Designing a minibinder against TrkA

The target is TrkA, a potassium transporter protein from Streptomyces, and the sequence shown may be a single domain of it. The site is a face of strands, edged by short helices and loops, that mixes nonpolar side chains with polar and charged ones.

Target: MTTREHRCVSVVAQRDGSRTITAYRQDDPDAAEMSVHLTAGESQALVDALMPAHHSPSLLSANDLGLVAERIELAATARWNGRLLGDTQMRTRTGASIVAVMRRAEAIPSPTPDFRLAGGDILIVIGTREGVEAAAAILGQE

Starting binder, 75 residues: SNPKAEWEKFKQSKEYKEAVKAQEKEVEELKKKFAGDPEKVRKLSNYMIAFEALETEEEFKEFIKAMDKVFKELQ

No binding is measured here: every structure and outcome is a computer prediction. Each design makes one change to the baseline, the best binder so far.

1. How does E59M rate as a change to binding? The binder's E59, in helix 4, forms a salt bridge with target R71 and rests against target M102. The change is predicted to be harmful. Methionine keeps the M102 contact but cannot pair with arginine, and the backbone hydrogen bond from binder A53 to R71 also disappears. The weakened hold on R71 is the likely cost.

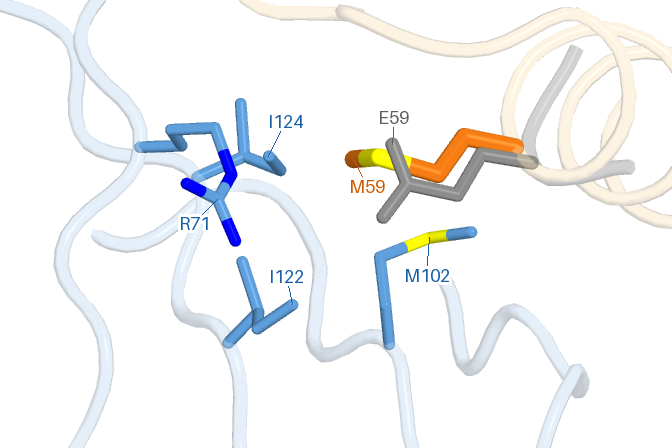
E59M beside target R71 and M102, with the old side chain gray, the new one orange and target residues blue. Dashes in these pictures mark polar contacts in a single prediction; only those that persist from model to model count as bonds in the text.

2. Is binding tighter or looser after A50L? The binder's A50, in helix 3, only grazes target A69, V99, I124 and I126. Looser, by prediction. Leucine reaches target V99, A100 and I124, but the binder shifts, losing the hydrogen bond from its R42 to target S97 and the contact of its A53 with target A69. The space seems too tight for leucine.

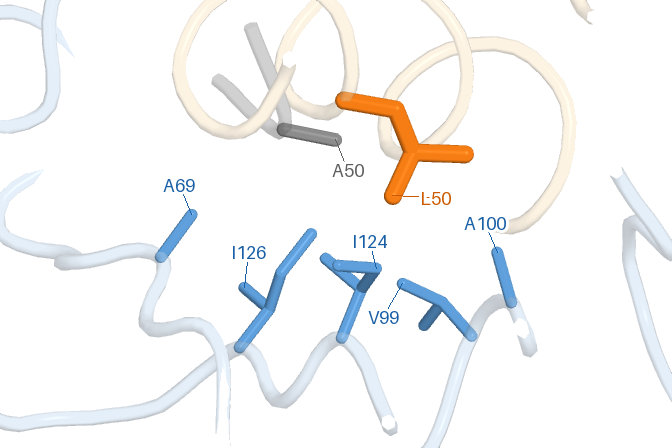
A50L among target A69, V99, A100, I124 and I126.

3. Does the binder bind better with A66P? Its A66, in helix 4, lies against target A107 and P109. No, it is expected to bind worse. Proline makes no lasting contact, and the binder moves, gaining contacts with target L59 and A107 but losing hydrogen bonds to target S97 and S110. Proline lacks the backbone NH a helix needs, so it probably distorts helix 4.

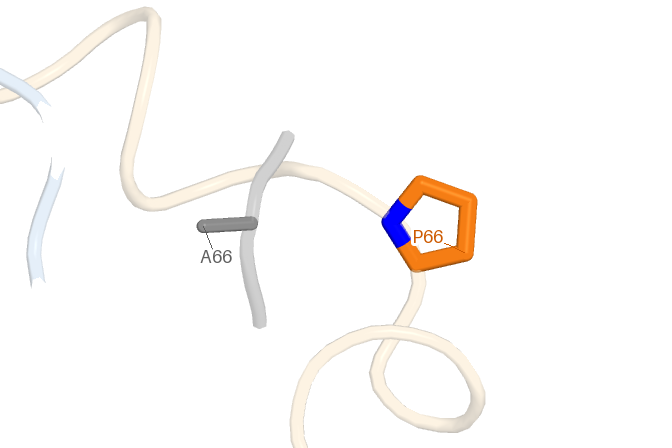
A66P, with the old binder overlaid on the new pose and no target residue near enough to draw.

4. How does E59W affect binding? The binder's E59 pairs with target R71 and touches target M102. It erodes predicted binding. Tryptophan touches target R71, M102, A105 and I122, but the binder shifts and loses hydrogen bonds to R71 and target S97. Extra surface apparently cannot replace the salt bridge.

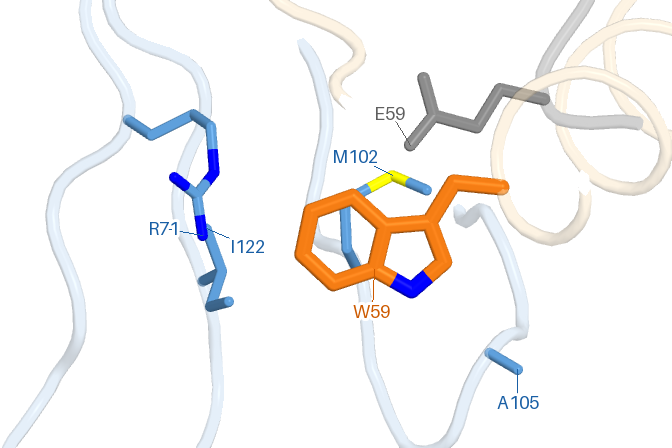
E59W with target R71, M102, A105 and I122.

5. Does R42K enhance affinity over the baseline? The binder's R42, in helix 3, hydrogen-bonds to target S97 but sits near the like charge of target R91. No, computed affinity is comparable. Lysine holds no steady contact, so losing the bond may be offset by less repulsion.

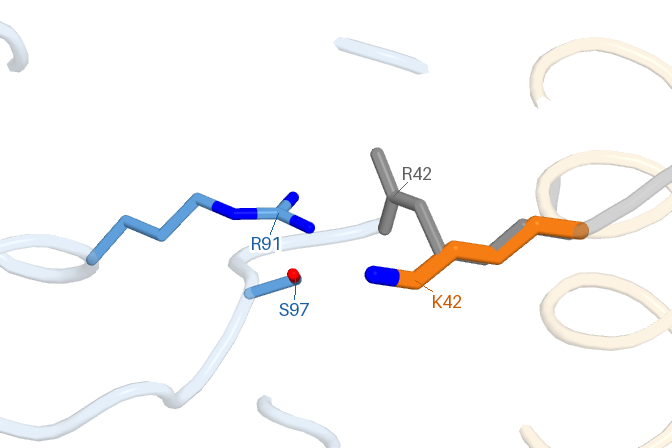
R42K near target R91 and S97.

6. If we introduce A53D, does binding go down? The binder's A53, in helix 3, nestles against target A69, E70 and I124, and its backbone bonds to target R71. Yes, predicted binding drops steeply. The binder has no reliable placement, probably because aspartate puts a charge against nonpolar side chains and near the acidic E70.

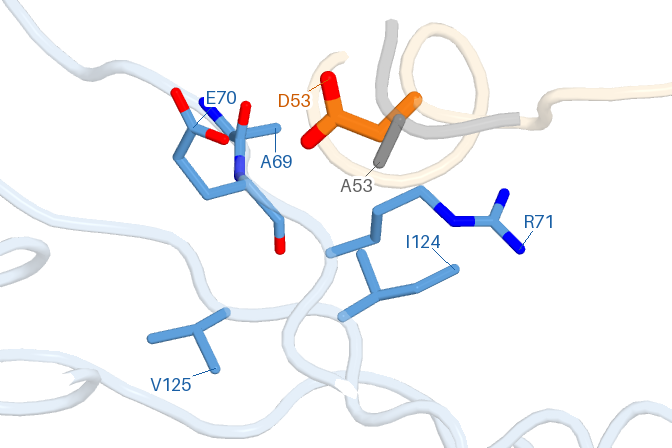
A53D overlaid on the earlier pose, with target A69, E70, R71 and I124.

7. How does A50E rate? The binder's A50 lightly brushes target A69, V99, I124 and I126. It is predicted to be very harmful. No dependable arrangement of the complex emerges. Glutamate, like leucine, is probably too large here, and it would also bury a charge in an oily patch.

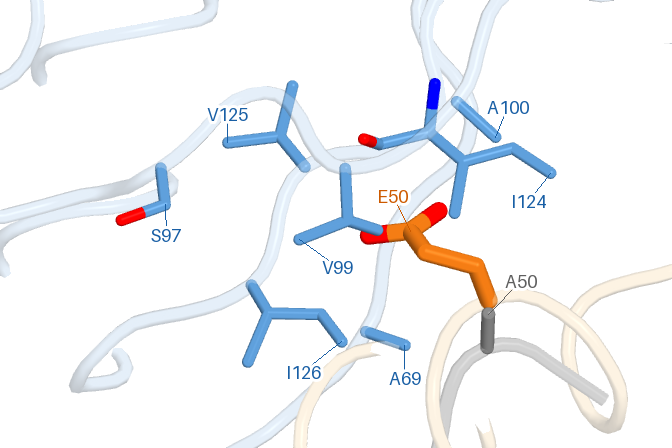
A50E overlaid on the earlier pose, with target A69, V99, I124 and I126.

8. Tighter or looser after E52Q? The binder's E52, in helix 3, just reaches target A69. Neither, really, in the prediction. Glutamine hydrogen-bonds to the backbone of target L60, but such a bond may only replace one with water.

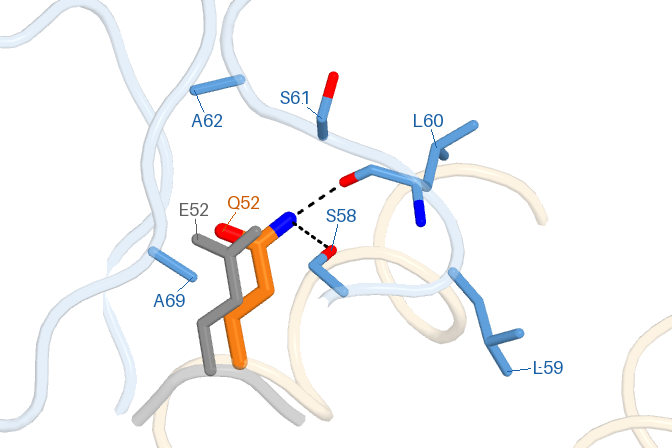
E52Q near target L59, L60 and A69.

9. Is binding better with M48L? The binder's M48, in helix 3, has no lasting target contact. No, it is modelled as about the same. Leucine skims target L60 and binder E24 meets target L59, additions that seem too peripheral to matter.

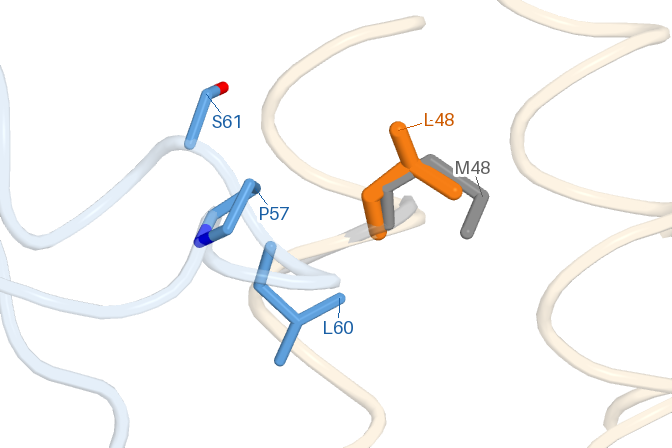
M48L near target P57, L60 and S61.

10. What does M67L do to binding? The binder's M67, in helix 4, makes no steady contact with the target. It greatly boosts predicted binding, and this design becomes the baseline. Leucine only grazes target P109, but binder Y47 now leans on target S110 and binder F63 on target A107. The effect may be indirect, with leucine settling helices 3 and 4 so that its neighbors fit better.

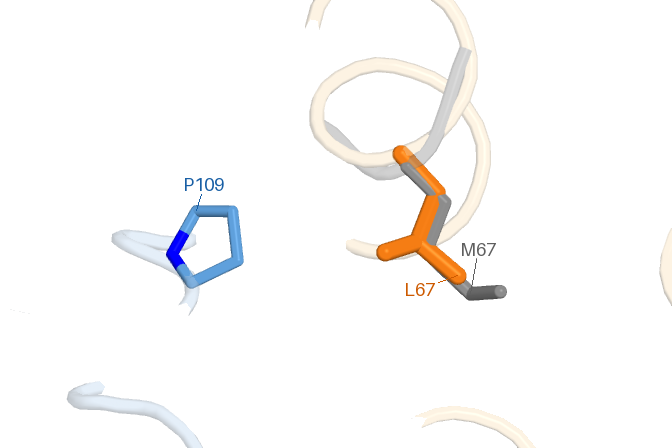
M67L near target P109, with the old binder overlaid on the new pose.

11. Does F51L improve affinity over this baseline? The binder's F51, in helix 3, has no regular partner on the target. No, expected affinity is similar. Leucine has none either, though the binder shifts and loses contacts with target S97, V99 and P109. The contacts do not explain why this costs so little.

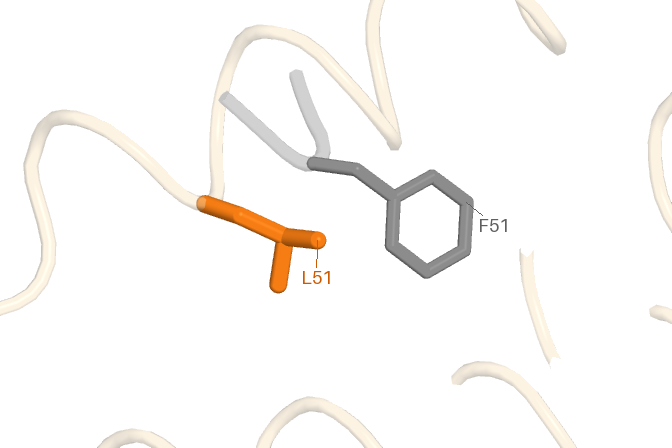
F51L, with no target residue near enough to draw.

12. Does binding fall if we introduce E8M? The binder's E8, in helix 1, does not engage the target. No, predicted binding holds steady. The pose moves, but methionine also stays clear of the target, which probably explains the indifference.

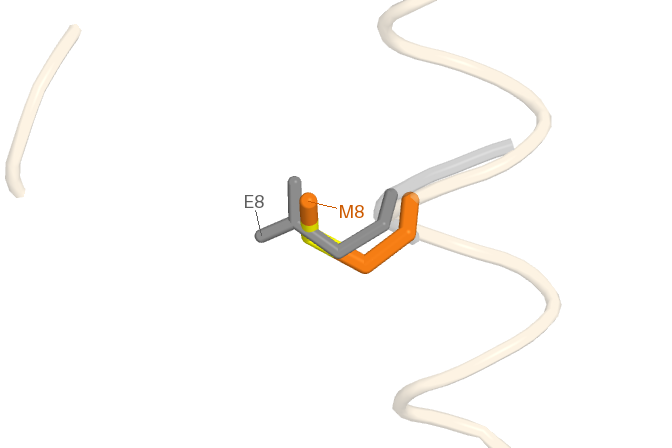
E8M, with the old binder overlaid on the new pose and no target residue near enough to draw.

13. How does Y47F rate? The binder's Y47, in helix 3, lies against target V99, P109 and S110 and hydrogen-bonds to S110. Neutral, most likely, going by the prediction. Phenylalanine gives up that bond and V99 but still covers P109 and S110, while binder E52 gains a hydrogen bond to target S58. The hydroxyl appears dispensable.

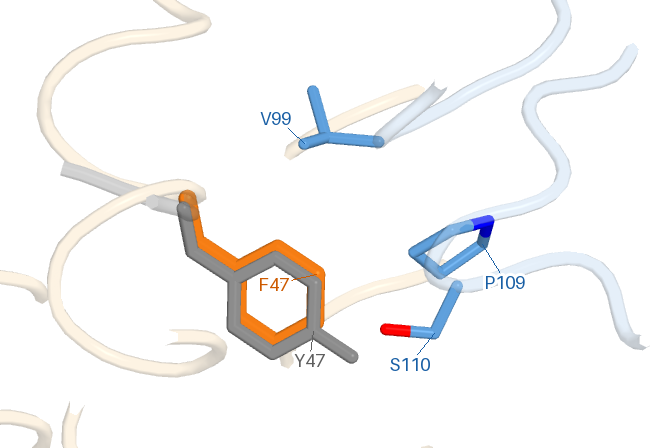
Y47F with target V99, P109 and S110.

14. Tighter or looser after E59N? The binder's E59 still bridges to target R71 and touches target M102. Much looser, as computed. Asparagine keeps M102, but the binder shifts, and both the salt bridge and binder A53's backbone bond to R71 vanish. Every uncharged replacement tried loses both, suggesting that glutamate holds R71 in position.

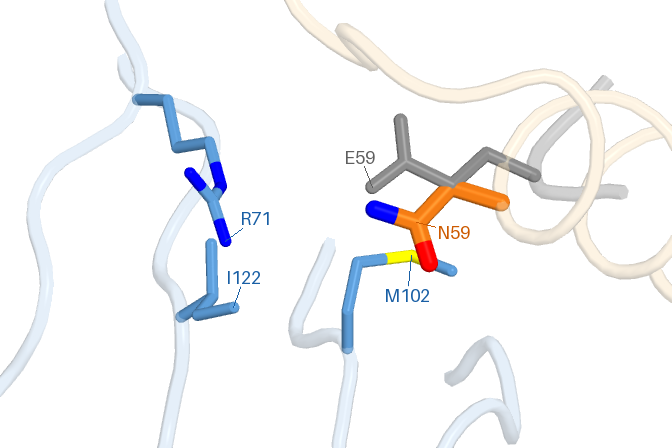
E59N with target R71, M102 and I122.

15. Does the binder bind better with A53L? In this baseline its A53 touches target A69 and I124, with a backbone bond to target R71. Yes, it is predicted to bind better, and A53L joins M67L in the baseline. Leucine keeps these contacts and adds target E70 and R71. Binder I49, A50 and E52 gain contacts with target S58, I124 and S56, respectively, though binder Y47 leaves target V99. Leucine probably fills spare room without the charge that aspartate brings.

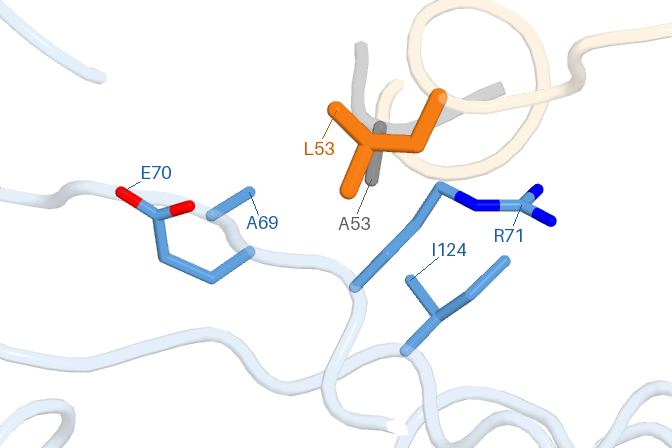
A53L with target A69, E70, R71 and I124.

16. How does E62M alter binding? The binder's E62, in helix 4, rests on target A105 and E106. It leaves predicted binding about as it is. Methionine touches the same residues, so charge seems unimportant here.

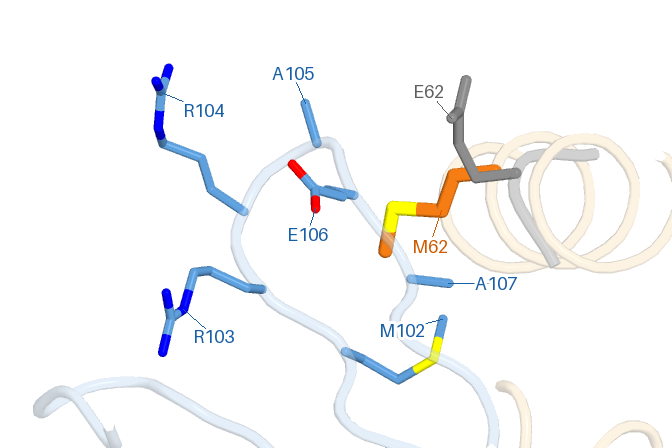
E62M beside target A105, E106 and A107.

17. Does E52N enhance affinity? The binder's E52 now touches target S56 and L59 and hydrogen-bonds to the L59 backbone. No, modelled affinity is comparable. Asparagine stays against L59 and bonds to S56 instead, apparently an even trade.

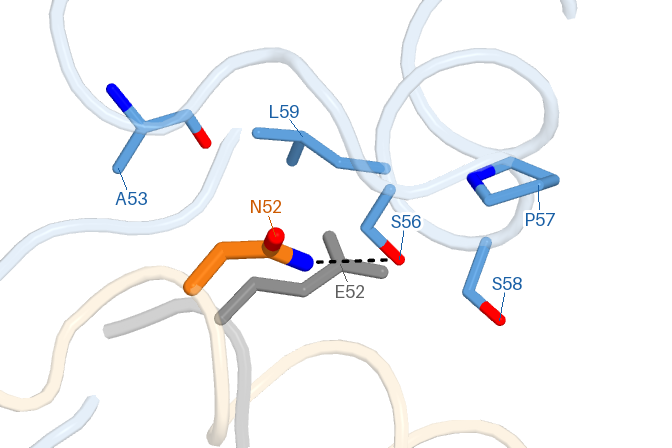
E52N near target S56, S58 and L59.

18. Does binding go down with D68F? The binder's D68, in helix 4, forms no stable target contact. No, it is expected to stay level. Phenylalanine finds no partner either, so its ring likely adds nothing to the interface.

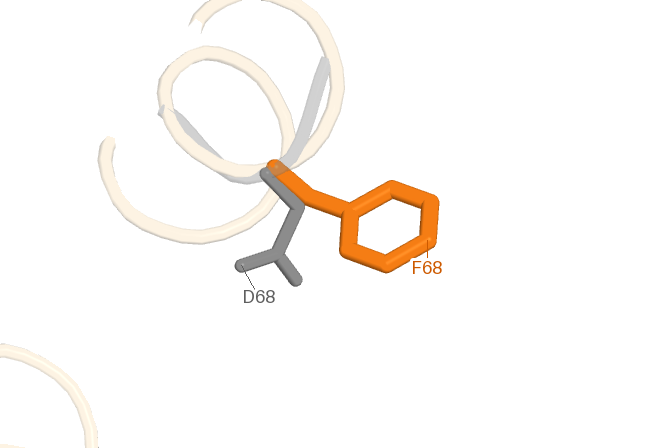
D68F, with the old binder overlaid on the new pose and no target residue near enough to draw.

The best design carries A53L+M67L. It is predicted to bind far better than the starting binder, with a confidently modelled interface.

Final binder: SNPKAEWEKFKQSKEYKEAVKAQEKEVEELKKKFAGDPEKVRKLSNYMIAFELLETEEEFKEFIKALDKVFKELQ

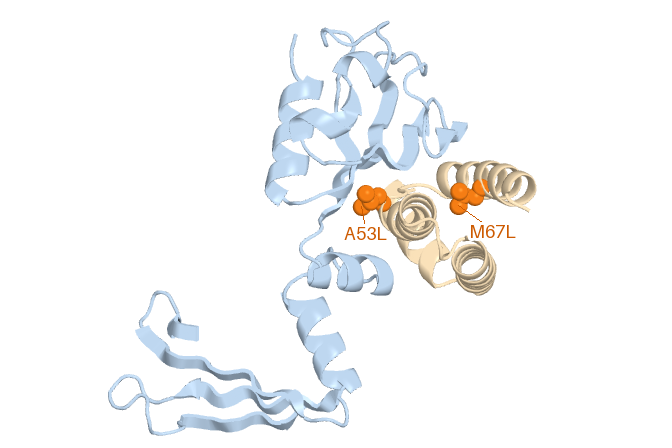
The final complex, with the target pale blue, the binder pale orange and the changed side chains as orange spheres.

The predictions favor a binder that lays helices 3 and 4 across the target's nonpolar face while holding target R71. Binder position 59 needs glutamate for that salt bridge, which binder E55 also makes with R71. Position 53 suits leucine, filling the space by target A69 and I124 while its backbone bonds to R71. Position 50 does best as a small alanine, with binder N46 and I49 covering the neighboring surface around target I126.

Near target A107 and P109, the predictions favor alanine at binder position 66, leucine at 67 and an aromatic ring, tyrosine or phenylalanine, at 47. Binder positions 8, 42, 48, 51, 52, 62 and 68 tolerate the changes tried, without clear gain. They argue against acidic side chains at 50 or 53, bulk at 50, proline at 66 and any loss of the negative charge at 59.